Mutants of a minibinder designed against NADH pyrophosphatase

Target, NADH pyrophosphatase: MNFCSQCGKPVTQRIPEGDARLRYVCDHCSTIHYQNPNIVAGTVPVWGDQVLLCRRAIEPRLGYWTLPAGFMENGETVEQAAMRETLEEACARVRNLSLYTLINVPHISQVHIFYRAELIDLDFAAGQESLEVRLFDEADIPWSELAFRTVGRTLECFFADRRQQAYPVRSESVPPLSKPAQ

Starting minibinder: GRAERILDALFRIHQRLMRELEVLAARHRAENPPEEPDNPGVPPEERGRGWSPRFRQVIRQILAVNRAIRRVLRRNGLDHLLNEYIERFSQ

All structures and effects on binding described here were computed, and none was tested by experiment.

1. E36D+D79Q was predicted to be beneficial and became the working design. In binder helix 3, D79 had lain close to the like-charged target D123; glutamine kept the contact and probably relieved the repulsion. In the binder loop, the shorter D36 left target I108 and only grazed target R61 and L177. The contributions of the two mutations were not separated.

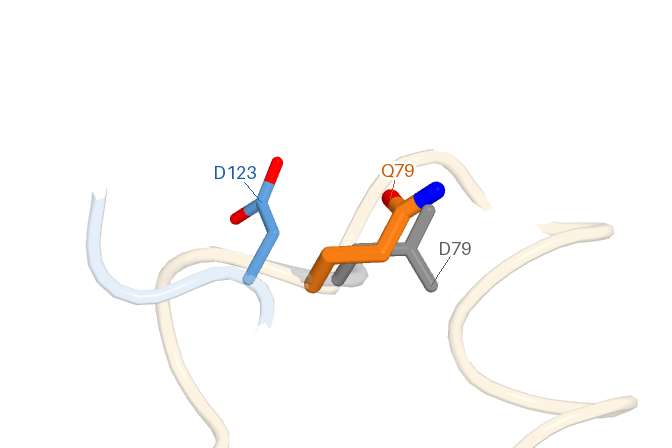
Binder D79Q beside target D123, with the old side chain in gray, the new one in orange and the target residue in blue. Throughout, dashed lines are the polar contacts of just the one model drawn; the discussion ignores those that don't recur across predictions.

2. D36E+R70Q gave weaker predicted binding than the working design and was dropped. The restored E36 made only marginal contact with target H107 and I108, although binder N39 regained a hydrogen bond to target Q110. In helix 2, Q70 still met target A125 but lacked the arginine's reach to target C91. Either mutation could have caused the decline.

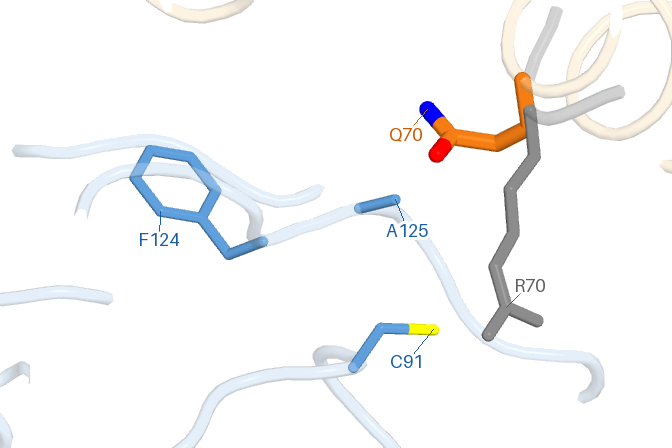
Binder R70Q with target C91, F124 and A125.

3. F55L+R70Q had a large positive predicted effect, and both mutations were carried forward. In helix 2, L55 rested against target L62 as the phenylalanine had, while Q70 again gave up target C91. Elsewhere, binder H14, N39 and P40 gained contacts with target E132, Q110 and H112, respectively. Leucine may have fitted the hydrophobic surface better than a rigid ring, but the contacts did not explain the size of the gain.

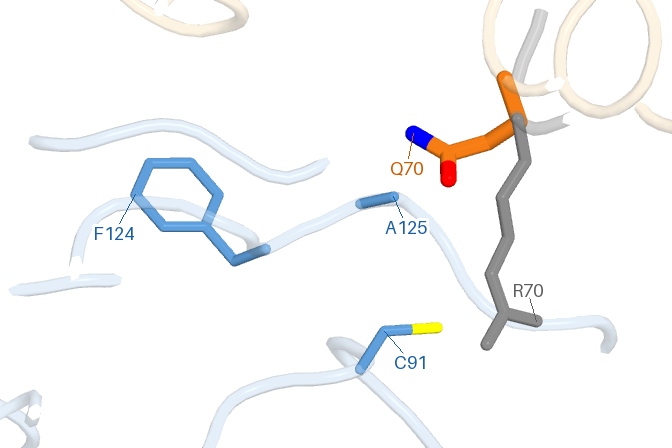
Binder R70Q in this mutant, shown against target C91, F124 and A125.

4. G41N+I62W was expected to be a much weaker binder and was rejected. Loop residue N41 made fuller contact with target F71, and W62 in helix 2 stayed against target L131. In helix 1, however, H14 lost its hydrogen bond to the backbone of target L131, and M18 separated from target R55. The bulky indole may have displaced these neighbors, although replacing a flexible glycine could also have been costly.

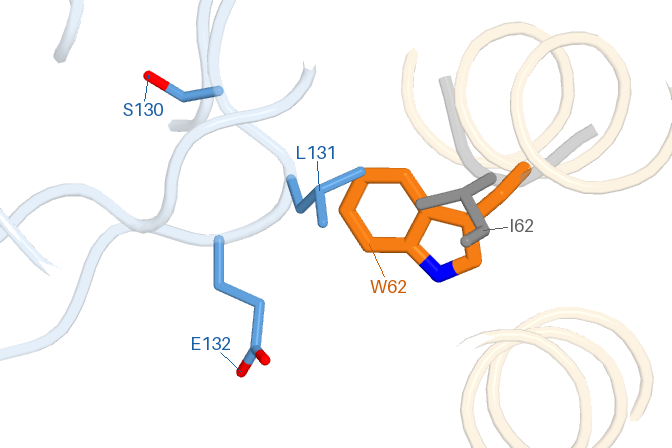
Binder I62W near target S130, L131 and E132.

5. P40Y+I62M was predicted to be neutral, leaving the working design unchanged. In the loop, Y40 kept the proline's contacts with target H112 and F148, reached target V40, A69 and G70, and formed hydrogen bonds with target Q110 and the A69 backbone. M62 preserved the nonpolar contact with target L131. The added interactions brought no net benefit, perhaps because proline's rigidity was lost.

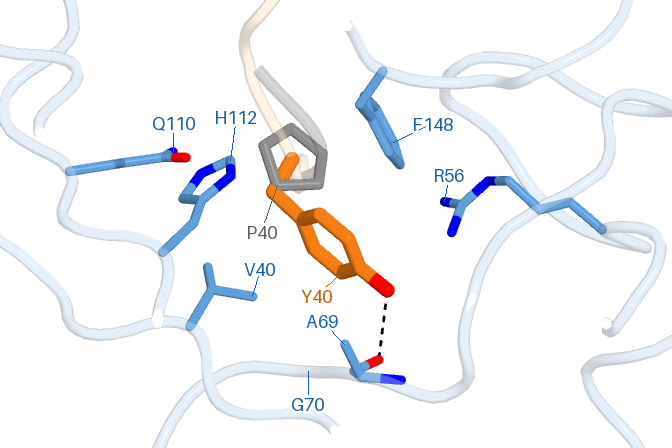
Binder P40Y among target V40, A69, G70, Q110, H112 and F148.

6. A25F+W51V was much less likely to bind, by the model, and was discarded. In the loop, W51 had covered target I58, E59 and L62 and hydrogen-bonded to E59; valine, small and lacking a side-chain donor, scarcely reached them. F25 in helix 1 spread over target R55, L62, G63 and L131, but binder H14 and M18 lost their interactions with L131. Both removal of the indole and crowding by the new ring were plausible causes.

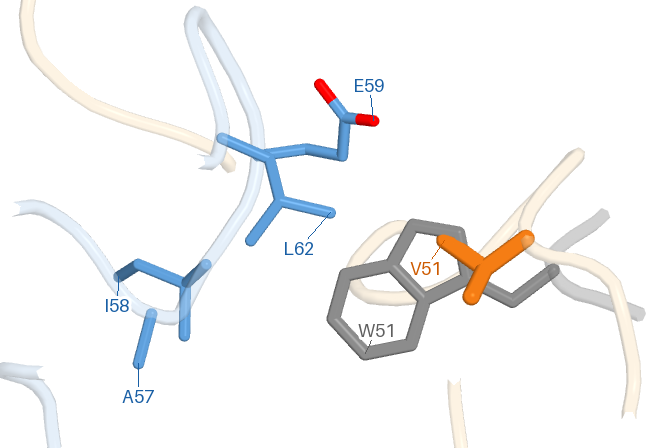
Binder W51V with target A57, I58, E59 and L62.

7. M18V+I59W was predicted to be strongly deleterious and was not kept. M18 had extended from helix 1 to target R55, L131 and E132, whereas the shorter valine merely brushed R55 and E132. In helix 2, W59 exchanged hydrophobic contact with target L62 for a hydrogen bond to the backbone of target A57. Each mutation thus removed a contact with a target leucine, which may have outweighed the new bond.

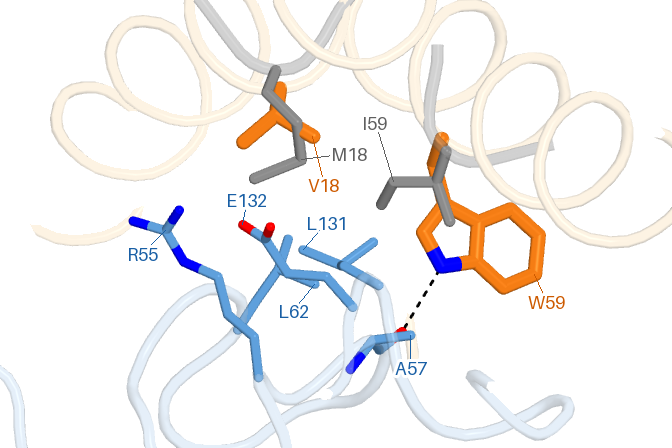
Binder M18V+I59W with target R55, A57, L62, L131 and E132.

8. With L21F+L82Y, predicted binding was stronger, and this mutant became the working design. In helix 1, F21 retained target L131 and also reached target L62 and G63, bridging the two leucines. In helix 3, Y82 kept target F124 and A125 while adding contact with target V133 and a hydrogen bond to its backbone. Binder E35 also engaged target P60 and R61. Both rings appeared to extend existing contacts usefully, though neither was tested alone.

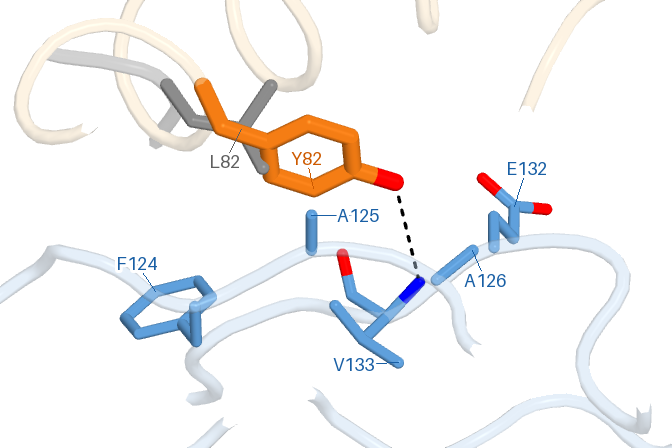
Binder L82Y beside target F124, A125 and V133.

9. The predicted effect of Q79P+Y82R was negative, so the working design stood. R82 hydrogen-bonded to the backbone of target F124 but lost the tyrosine's interactions with target V133, and binder E35 lost contacts with target P60 and R61. P79 still touched target D123, although proline, which lacks a backbone amide hydrogen, may have unsettled helix 3.

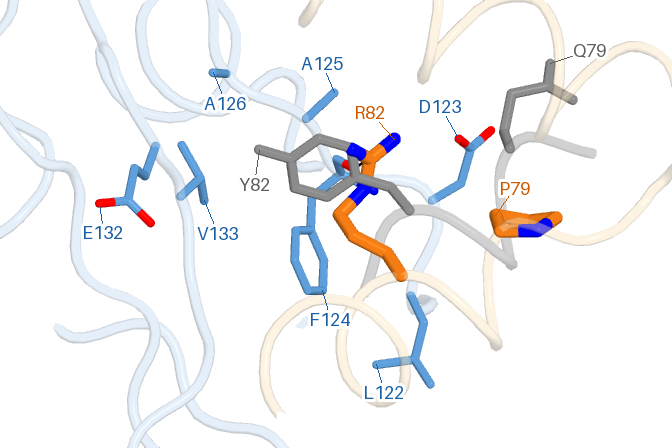
Binder Q79P+Y82R with target D123, F124, A125 and V133.

10. D36N+N83Q left predicted binding about the same and was not adopted. Loop residue 36 remained at the margin, near target L177. In helix 3, the longer Q83 added contacts with target R134 and L135, including a hydrogen bond to the L135 backbone. Binder R29 meanwhile lost its bond to the backbone of target L62, possibly offsetting that gain.

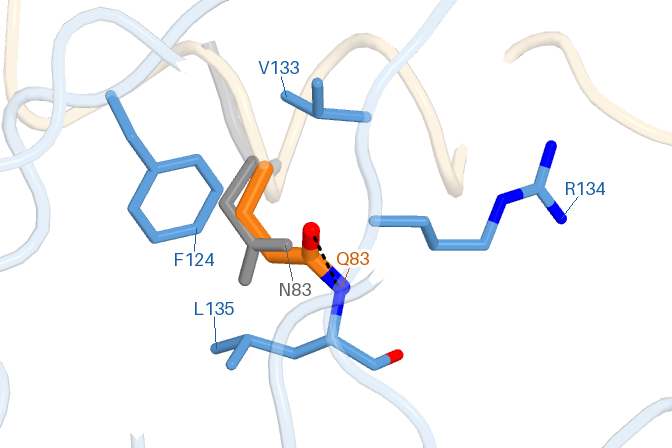
Binder N83Q near target F124, R134 and L135.

11. V42P+H80G was about as likely to bind as the working design, by the model, and was set aside. P42 sat more closely against target E59, while nearby binder N39 lost contact with target P60. Position 80 in helix 3 bonded to target D123 through its backbone, which probably explained why glycine could replace histidine.

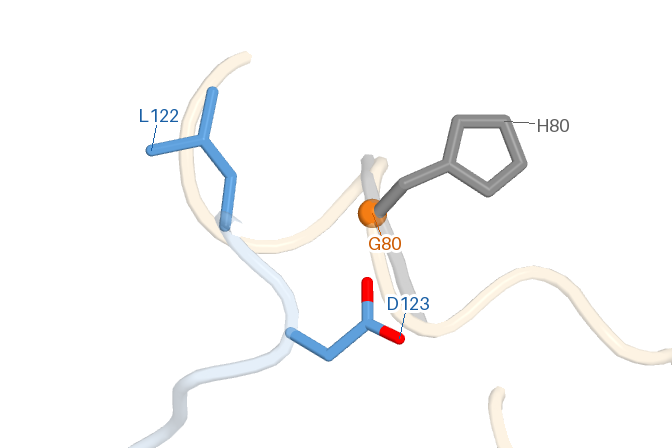
Binder H80G beside target L122 and D123.

12. L55Q+L63H, both in helix 2, was expected to be a weaker binder and was rejected. Polar Q55 formed no lasting contact where leucine had met target L62, and binder R29 lost its hydrogen bond to the backbone of that residue. H63, like the leucine before it, only skimmed target A57, Q128 and S130. The contacts suggested a cost from uncovering target L62, without excluding an effect of H63.

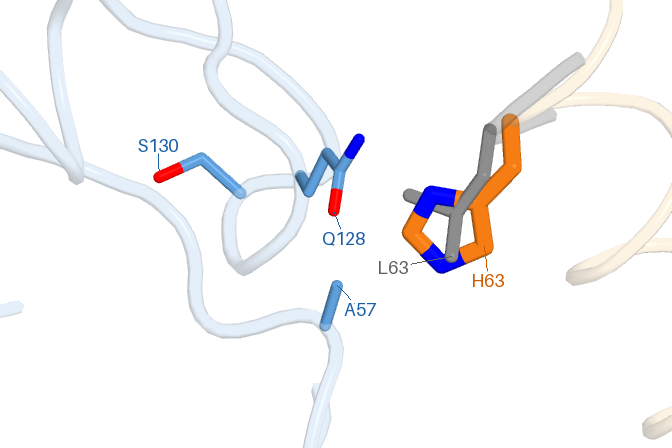
Binder L63H with target A57, Q128 and S130.

13. E35D+Y82E was predicted to be deleterious and was not carried forward. In the loop, the shorter D35 still bonded to the backbone of target R61 but no longer reached target P60. E82 retained only target A125, losing F124 and V133. A carboxylate was probably a poor substitute for an aromatic ring on this largely nonpolar patch, though the loop mutation may have contributed.

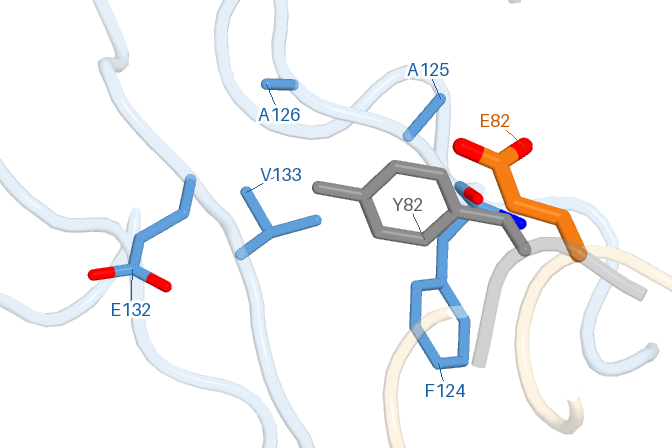
Binder Y82E beside target F124, A125 and V133.

14. E22M+N39T had a neutral predicted effect, and the working design was retained. In helix 1, M22 replaced the salt bridge to target R55 with a packing contact on the same residue. In the loop, T39 touched target P60 as asparagine had. The charge pair therefore seemed dispensable in this setting.

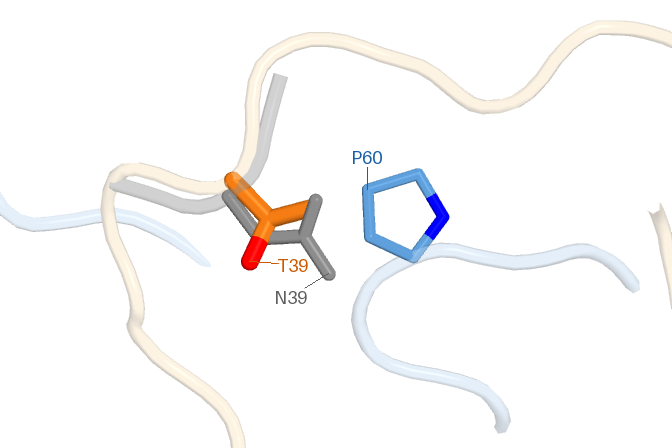
Binder N39T next to target P60.

15. For E22Q+P40M, predicted binding was essentially unchanged, and neither mutation was kept. Q22 held target R55 by a hydrogen bond in place of the salt bridge. M40 left target I108 for target V40, A69, H112 and F148, and its backbone bonded to target Q110. Binder D38, N39 and G48 lost contacts with target H107, P60 and E59, respectively, suggesting that the loop had traded one set of interactions for another.

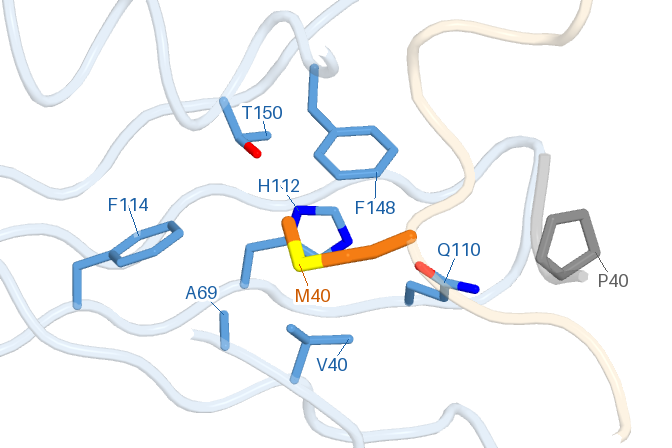
Binder P40M among target V40, A69, Q110, H112 and F148, with the old binder superimposed on the new pose.

The best design overall was mutant 8, which carried L21F+E36D+F55L+R70Q+D79Q+L82Y. Its interface was modeled with confidence, and its predicted binding was much stronger than that of the starting design.

Final sequence: GRAERILDALFRIHQRLMREFEVLAARHRAENPPEDPDNPGVPPEERGRGWSPRLRQVIRQILAVNRAIQRVLRRNGLQHLYNEYIERFSQ

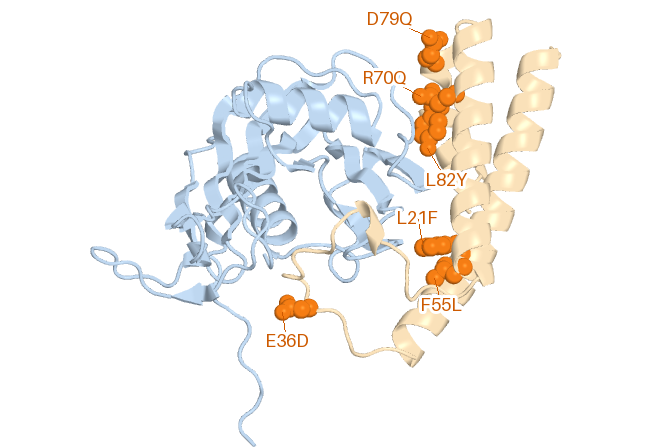
The final complex, with the target in pale blue, the binder in pale orange and side chains that differ from the start as orange spheres.

Taken together, the predictions favored nonpolar coverage of target L62 and L131: a long side chain at binder position 18, aromatic rings at 21 and 51, and medium-sized aliphatic residues at 55, 59 and 62. Binder H14, R29 and N66 bordered this region with hydrogen bonds to the target backbone, and E35 engaged target P60 and R61. In helix 3, the favored designs placed tyrosine at 82 against target F124, A125 and V133, and uncharged glutamine at 79 beside target D123. Binder positions 22, 39, 40, 42, 80 and 83 tolerated substitution, but extra contacts there brought no predicted gain.

Because mutations came in pairs, these single-position preferences remained inferences. With that limit, the predictions argued against small residues at binder positions 18 and 51, large rings at 25, 59 and 62, a polar residue at 55, an acid or proline at 79, and either charge at 82.